# Fitting a minibinder to a helix-turn-helix protein

The site on this helix-turn-helix protein from Microbacteriaceae poses a twofold chemical problem. Its helices present nonpolar side chains bordered by charges, while an adjoining strand offers backbone groups that need hydrogen-bond partners. Every structure and binding outcome described here is computed rather than measured.

Target sequence: MRSSPIRDAATLGLVLRHARIQRGLTQTDLAEILDVHQSYIAGMEAGKSVKAVERLLEMARETGVTIIAEVDDDPVSGPRGNR

Starting 71-residue binder: MKDDDEDRRPSSIQRRYAREFKRLFRKALGPEDEDVIALGRALRKTGVRLLMKYNDSTFYLNFGNFEIRIV

Structure prediction before any mutation:
């Protein structure tokens, strides 16, 4: 079960944190992969990093749209096992 | 769910919703915003996808490419 309704940026951040942990990544690992500072990842997971998410959620509220986050719970297999 | 008949598949109303949501989404998000780009990449790398549900319609929201697809 990997679907979460998103009513605020904090909930999206928690979903992102969960998904990151599922892939075995630290915040620093993900930041390095994305070429950003770790604080960007921490902010995203806390729901602080992107005003655009707040705007998206406002658009959804004004239009009656429900936003759902769907998480792929089977990340890419370990590189050694899948190869 | 729909039979994929051309005359029943996406109604003209559903296509209108998709166009309007795409326009609003791109305007609200600002696809050139560094924070939006980083968030979209993070979601993709962690396997998170966003859906929008409205009435009987579901739309996939590609946060990295800012595309919307009727499902």
């Amino acid at each position: 079960m990997r679907s979460s309704p998103i009513r605020d940026a904090a909930t999206l951040g928690l979903v992102l944190r969960h998904a990151r942990i599922q892939r075995g990544l630290t915040q620093t690992d993900l930041a390095e992969i994305l070429d950003v500072h770790q604080s960007y990842i921490a902010g995203m997971e806390a729901g602080k990093s992107v005003k655009a998410v707040e705007r998206l959620l406002e658009m959804a509220r004004e239009t009656g749209v429900t936003i759902i986050a769907e998480v792929d719970d089977d990340p890419v297999s370990g590189p050694r096992g899948n190869r | 769910m729909k039979d994929d008949d051309e005359d029943r598949r996406p109604s003209s109303i559903q296509r209108r919703y998709a166009r309007e949501f795409k326009r609003l989404f791109r305007k609200a998000l600002g696809p050139e915003d560094e924070d939006v780009i980083a968030l979209g990449r993070a979601l993709r790398k962690t396997g998170v996808r966003l859906l929008m549900k409205y009435n009987d319609s579901t739309f996939y929201l590609n946060f990295g490419n800012f595309e919307i697809r009727i499902v």

The binder meets the site with two helices and its first strand. Each mutant is built from and compared with the reference, the best design so far.

## 1. L29H, M52H and L61F

Binder L29, in the first helix, touches target A52. On the binder's strands, M52 meets target V65 and I67, and L61 grazes target L56. The mutant greatly underperforms in silico and is dropped. H52 retains target I67, but H29 and F61 lack steady contacts. Polar histidines may suit these nonpolar patches poorly.

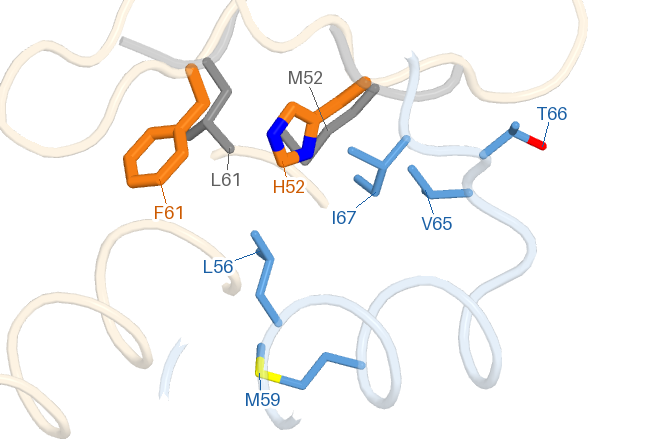
M52H and L61F, with old side chains gray and new ones orange, near target L56, V65 and I67 in blue. These views use one predicted model apiece and draw its polar contacts as dashes; the discussion ignores those that don't recur across predictions.

## 2. A42V

Binder A42, in the second helix, rests against target L16. The modelled interface improves, and A42V enters the reference. Valine keeps that contact and also reaches target L34 and M44. Its two extra methyl groups probably fill nonpolar space that alanine leaves empty.

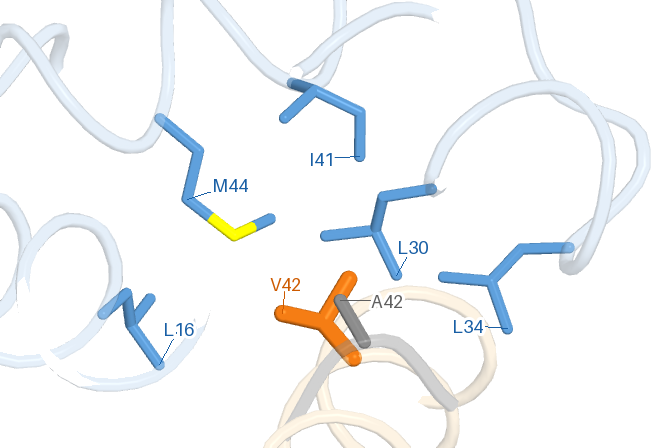
A42V among target L16, L34 and M44.

## 3. D35E, A38L and L50I

In the binder's second helix, D35 hydrogen-bonds to target Y40 and touches target V50, while A38 leans on the same tyrosine. Binder strand residue L50 meets target I67 and A69. This mutant outperforms the reference in silico, and all three edits carry forward.

E35 now hydrogen-bonds to the backbone of target K51, L38 spans target L34, V36 and Y40, and I50 keeps only target A69. Leucine's broader nonpolar coverage is a plausible benefit, but no edit is tested alone.

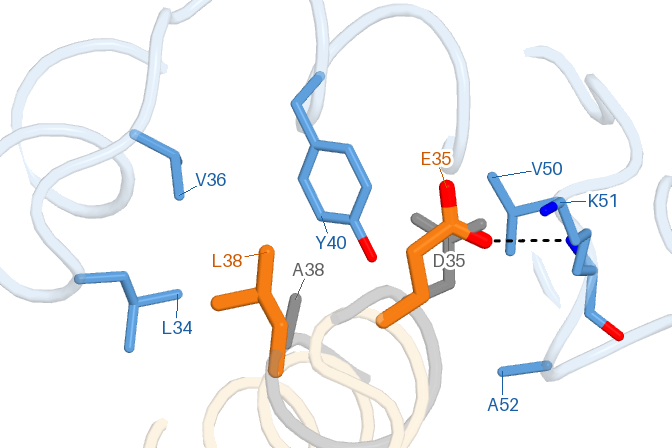
D35E and A38L near target L34, V36, Y40 and K51.

## 4. L38W, V48Y and K53W

Binder L38 covers target L34, V36 and Y40. On the binder's first strand, V48 touches target V15, while K53 pairs backbones with target T66 and touches target I68. The modelled interface deteriorates sharply. No reliable arrangement of the complex emerges, so crowding by three aromatic rings remains conjecture.

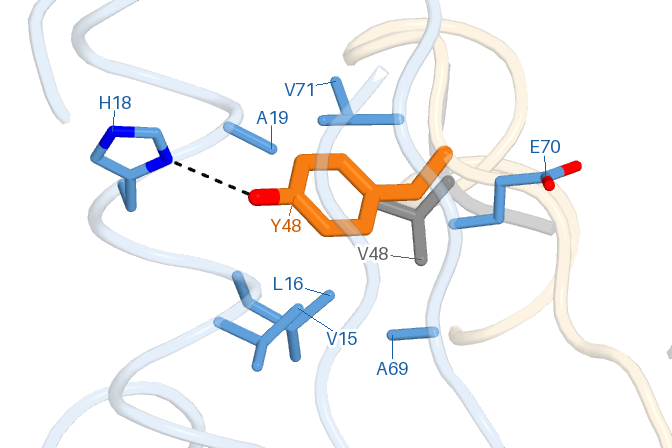
V48Y near target V15, L16 and A19.

## 5. L24A, R41Q and R49Q

On the binder's helices, L24 contacts target M59, and R41 hydrogen-bonds to the backbone of target I33 and L34. Binder strand residue R49 forms a salt bridge with target E70. In silico, the mutant underperforms by a wide margin. A24 scarcely reaches the methionine, Q41 loses those hydrogen bonds, and Q49 keeps only its backbone pairing. Reduced packing and lost charges could both contribute.

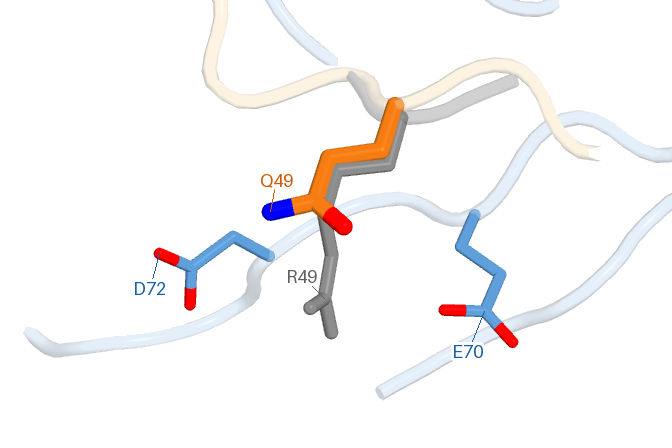
R49Q beside target E70 and D72.

## 6. E35L, V42L and L51A

Binder E35 bonds to the backbone of target K51, and binder V42 touches target L16 and L34. Binder L51 pairs with target I68 and lies against target E70. A large deterioration of the modelled interface follows. L35 trades its hydrogen bond for contact with target V50, L42 adds target L30 and M44, and A51 retains only backbone pairing. The losses may outweigh the added packing, or leucine may fit awkwardly.

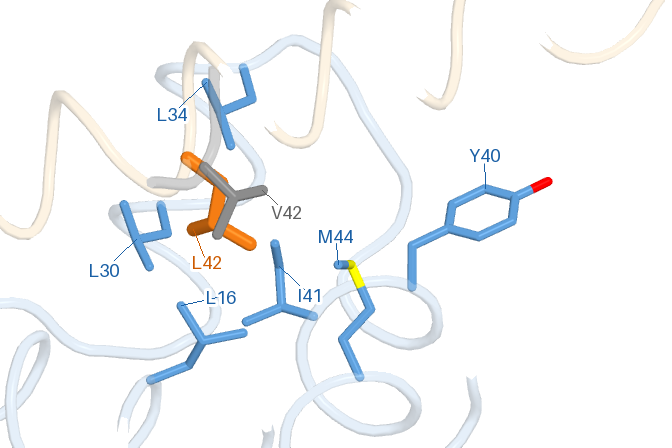
V42L among target L16, L30, L34 and M44.

## 7. S57V

Binder S57, on the second strand, has no persistent target contact. The mutant underperforms severely in silico. Valine makes none either, while binder L39 loses target A52 and binder R41 loses its bond to target I33. Local contacts do not explain this; the binder's own conformation may be affected.

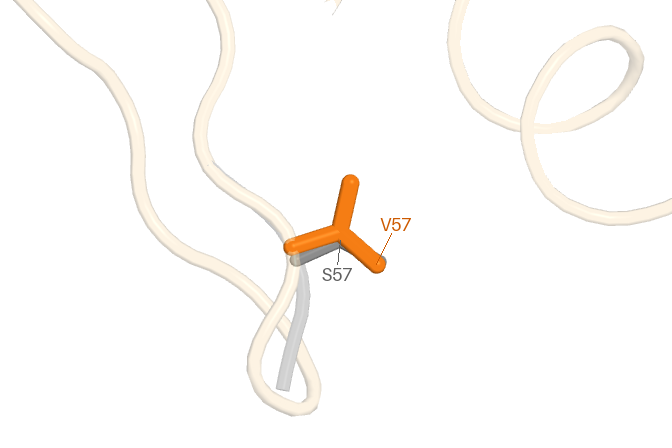
S57V, with no target residue near enough to draw.

## 8. Y54R

Binder Y54, on the first strand, lies over target G64 and V65. The modelled interface deteriorates. Arginine keeps target V65 and hydrogen-bonds to the backbone of target T63, but leaves the glycine. A flat ring probably covers this loop better than a flexible, charged chain.

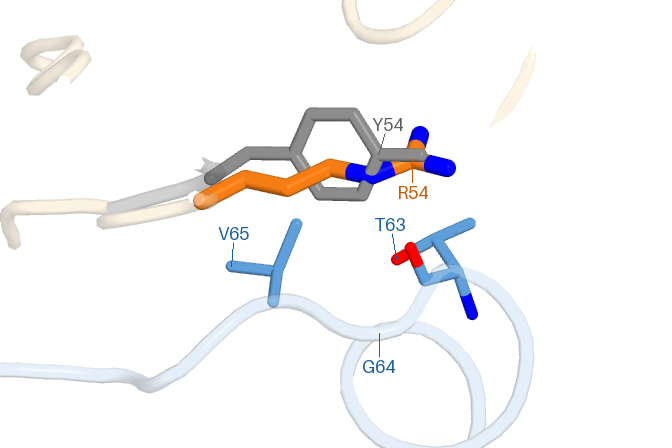
Y54R beside target T63, G64 and V65.

## 9. L39W, V42W and L43F

Along the binder's second helix, L39 touches target M44 and A52, V42 touches target L16 and L34, and L43 skims target L16. The mutant markedly underperforms in silico. All three rings make wider contact, but binder E35 exchanges target K51 for target Y40, and binder V36 and V48 lose contacts. The bulk may displace neighbouring parts of the interface.

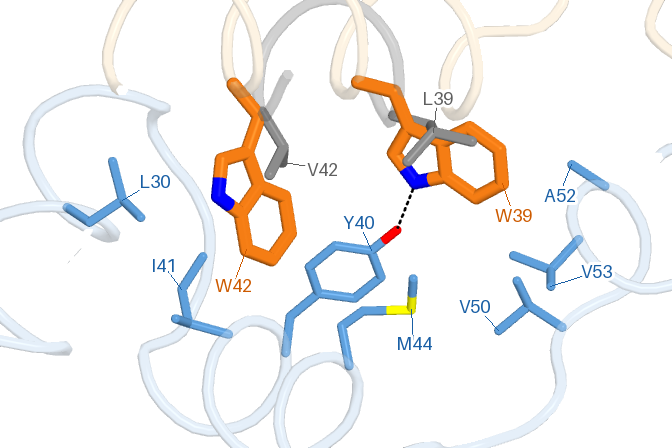
V42W and L39W near target L30, Y40, M44 and V53.

## 10. L61E

Binder L61, on the second strand, only brushes target L56. Here the modelled interface deteriorates greatly. Glutamate finds no steady partner, and binder A28, L29 and L39 lose contacts. Leucine may support the binder's nonpolar core, where a charge would be costly.

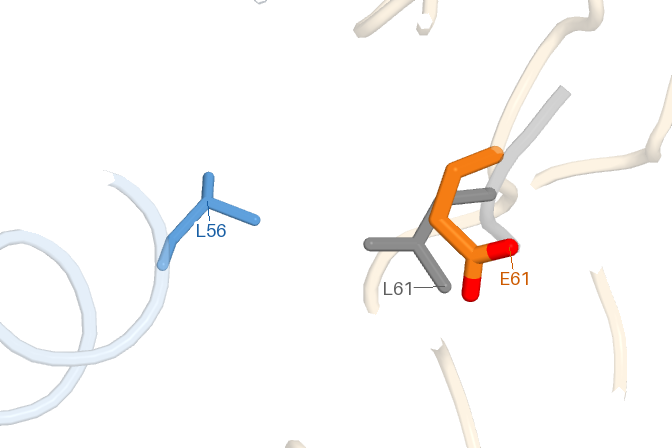
L61E near target L56.

## 11. D33Q, L39W and R49H

Binder loop residue D33 grazes target R55, binder L39 meets target M44 and A52, and binder R49 pairs its charge with target E70. The combination underperforms in silico. Q33 lacks steady contact, W39 touches target L12, L16, M44 and V53, and H49 swaps the salt bridge for a hydrogen bond to target D72. These gains may not repay the losses, which extend to binder E35 and L38.

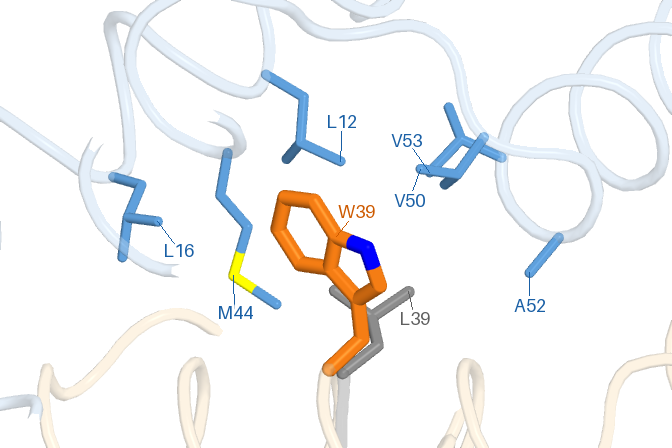
L39W among target L12, L16, M44 and V53.

## 12. L24M, K53L and F63W

Binder L24 touches target M59, binder K53 lies across target I68, and binder loop residue F63 meets target L56. The modelled interface deteriorates. M24 adds target T63 and W63 keeps its partner, while L53 loses target I68 but preserves backbone pairing. Lysine's longer hydrocarbon stem may reach better than leucine, though its role is not isolated.

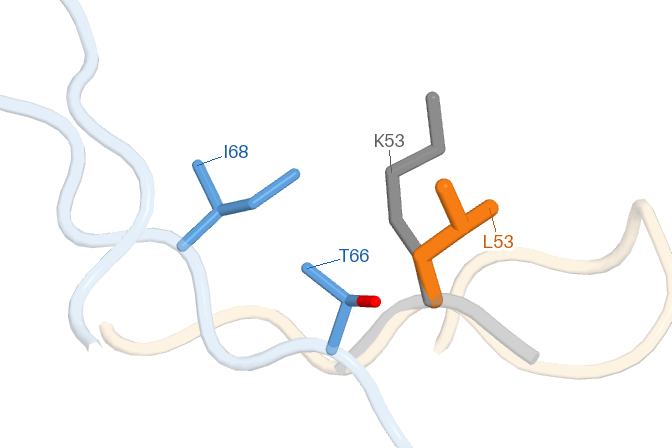
K53L beside target T66 and I68.

## 13. F25N, L38V and R49P

Binder F25, in the first helix, nestles against target L56, M59 and A60. Binder L38 covers target L34, V36 and Y40, and binder R49 engages target E70 through backbone and side chain. The mutant underperforms heavily in silico, and its placement is too uncertain to assign contacts. Proline lacks the amide hydrogen used in strand pairing, and the other edits remove nonpolar surface, so each could be harmful.

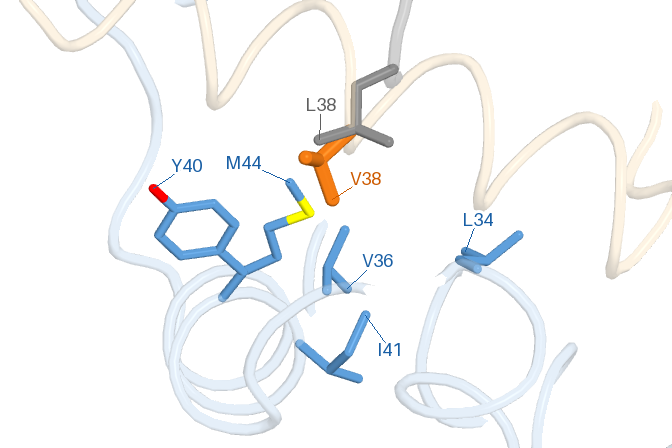
L38V near target L34, V36 and Y40.

## 14. D33Q

Binder D33, in light contact with target R55, now changes alone. The modelled interface deteriorates. Glutamine holds no steady contact, and binder F25 loses target L56 and M59, despite gains elsewhere. Aspartate may help this loop position the first helix, and its loss could also contribute in mutant 11.

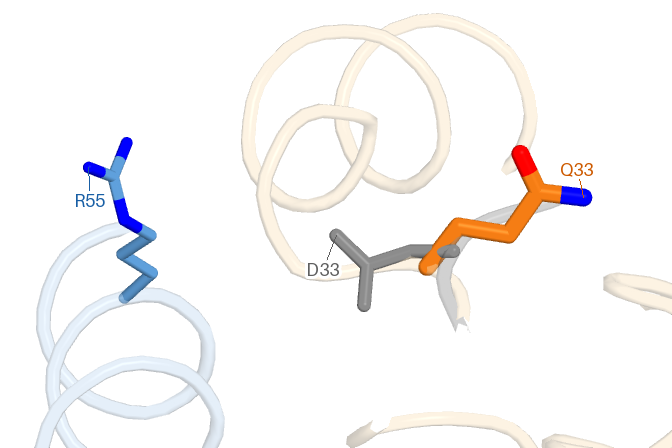
D33Q near target R55.

## 15. F25D, L29M and K45R

Binder F25 and L29 together cover target R55, L56, M59 and A60, while K45, on the binder's second helix, touches target L30 and I33. In silico, this mutant greatly underperforms. R45 keeps both partners, but D25 and M29 lose steady contact. Placing a carboxylate opposite a nonpolar patch is a likely cost, though the edits are not separated.

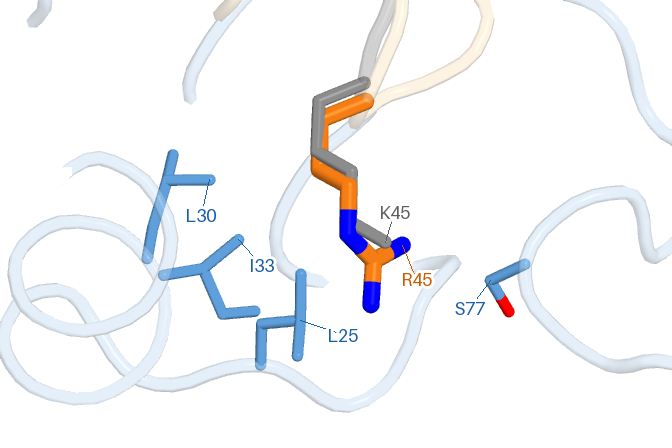
K45R near target L25, L30 and I33.

## 16. L29Y, R49N and L51I

Binder L29 contacts target R55 and L56, while binder R49 and L51 both lie against target E70. The modelled interface deteriorates substantially. Y29 hydrogen-bonds to the backbone of target K51 and A52, N49 trades the salt bridge for a bond to target D72, and I51 adds packing against target I68. Binder F25 and A28 lose target M59, suggesting that the first helix seats less well.

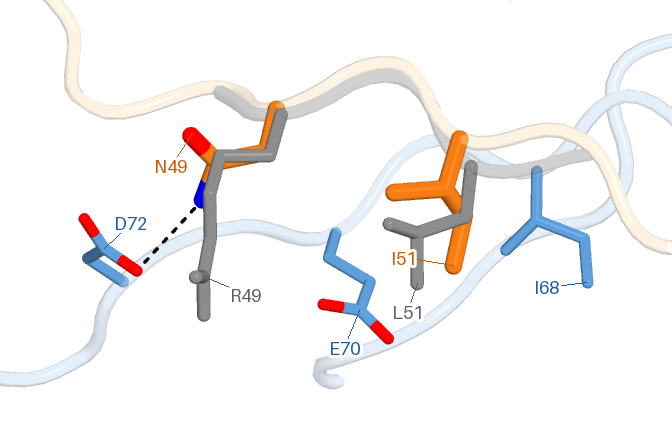
L51I and R49N beside target I68, E70 and D72.

## 17. R41Y, G47I and L61I

Binder R41 bonds to the backbone of target I33 and L34, binder loop residue G47 pairs with target D72, and binder L61 skims target L56. The mutant strongly underperforms in silico. Y41 loses those hydrogen bonds, I47 adds packing against target R23 and D72, and I61 lacks steady contact. The lost bonds may matter, as may replacing flexible glycine with a branched residue.

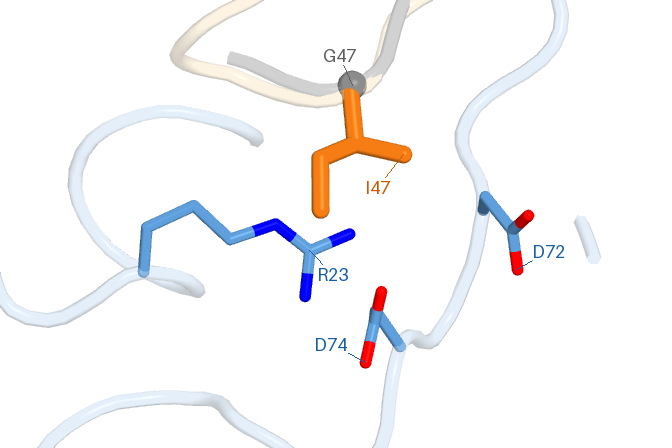
G47I near target R23 and D72.

## What this target wants from a binder

The best design is mutant 3, which carries D35E, A38L, A42V and L50I and far outperforms the start in silico.

Final sequence: MKDDDEDRRPSSIQRRYAREFKRLFRKALGPEDEEVILLGRVLRKTGVRILMKYNDSTFYLNFGNFEIRIV

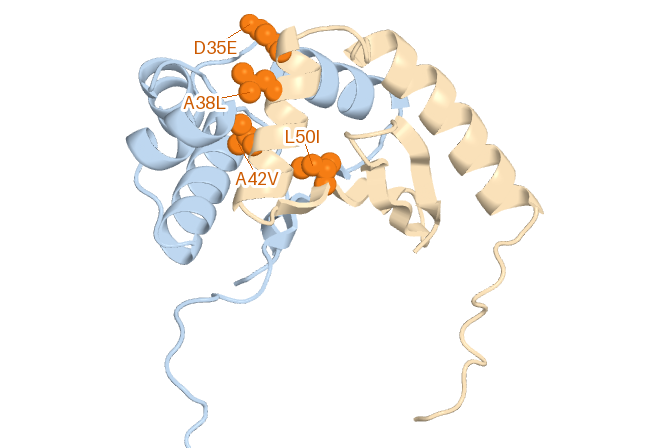
The final complex, with target pale blue, binder pale orange and side chains that differ from the start as orange spheres.

The predictions favor nonpolar side chains of matched size against the target helices. Binder L24, F25 and L29 cover the patch around target L56 and M59, while binder L38, L39 and V42 cover target L16, L34, Y40 and M44. Only valine at 42 has an individually isolated benefit.

Along the target strand, they favor backbone pairing through binder positions 47, 49, 51 and 53, with arginine at 49 facing target E70 and tyrosine at 54 over the target loop. Long polar side chains at binder 35 and 41 supply hydrogen bonds to the target backbone.

They disfavor combinations that load the second helix with aromatic rings or put polar groups against nonpolar patches, even when new contacts appear. They also favor retaining binder D33, S57 and L61, where single edits weaken the modelled interface despite little or no direct contact.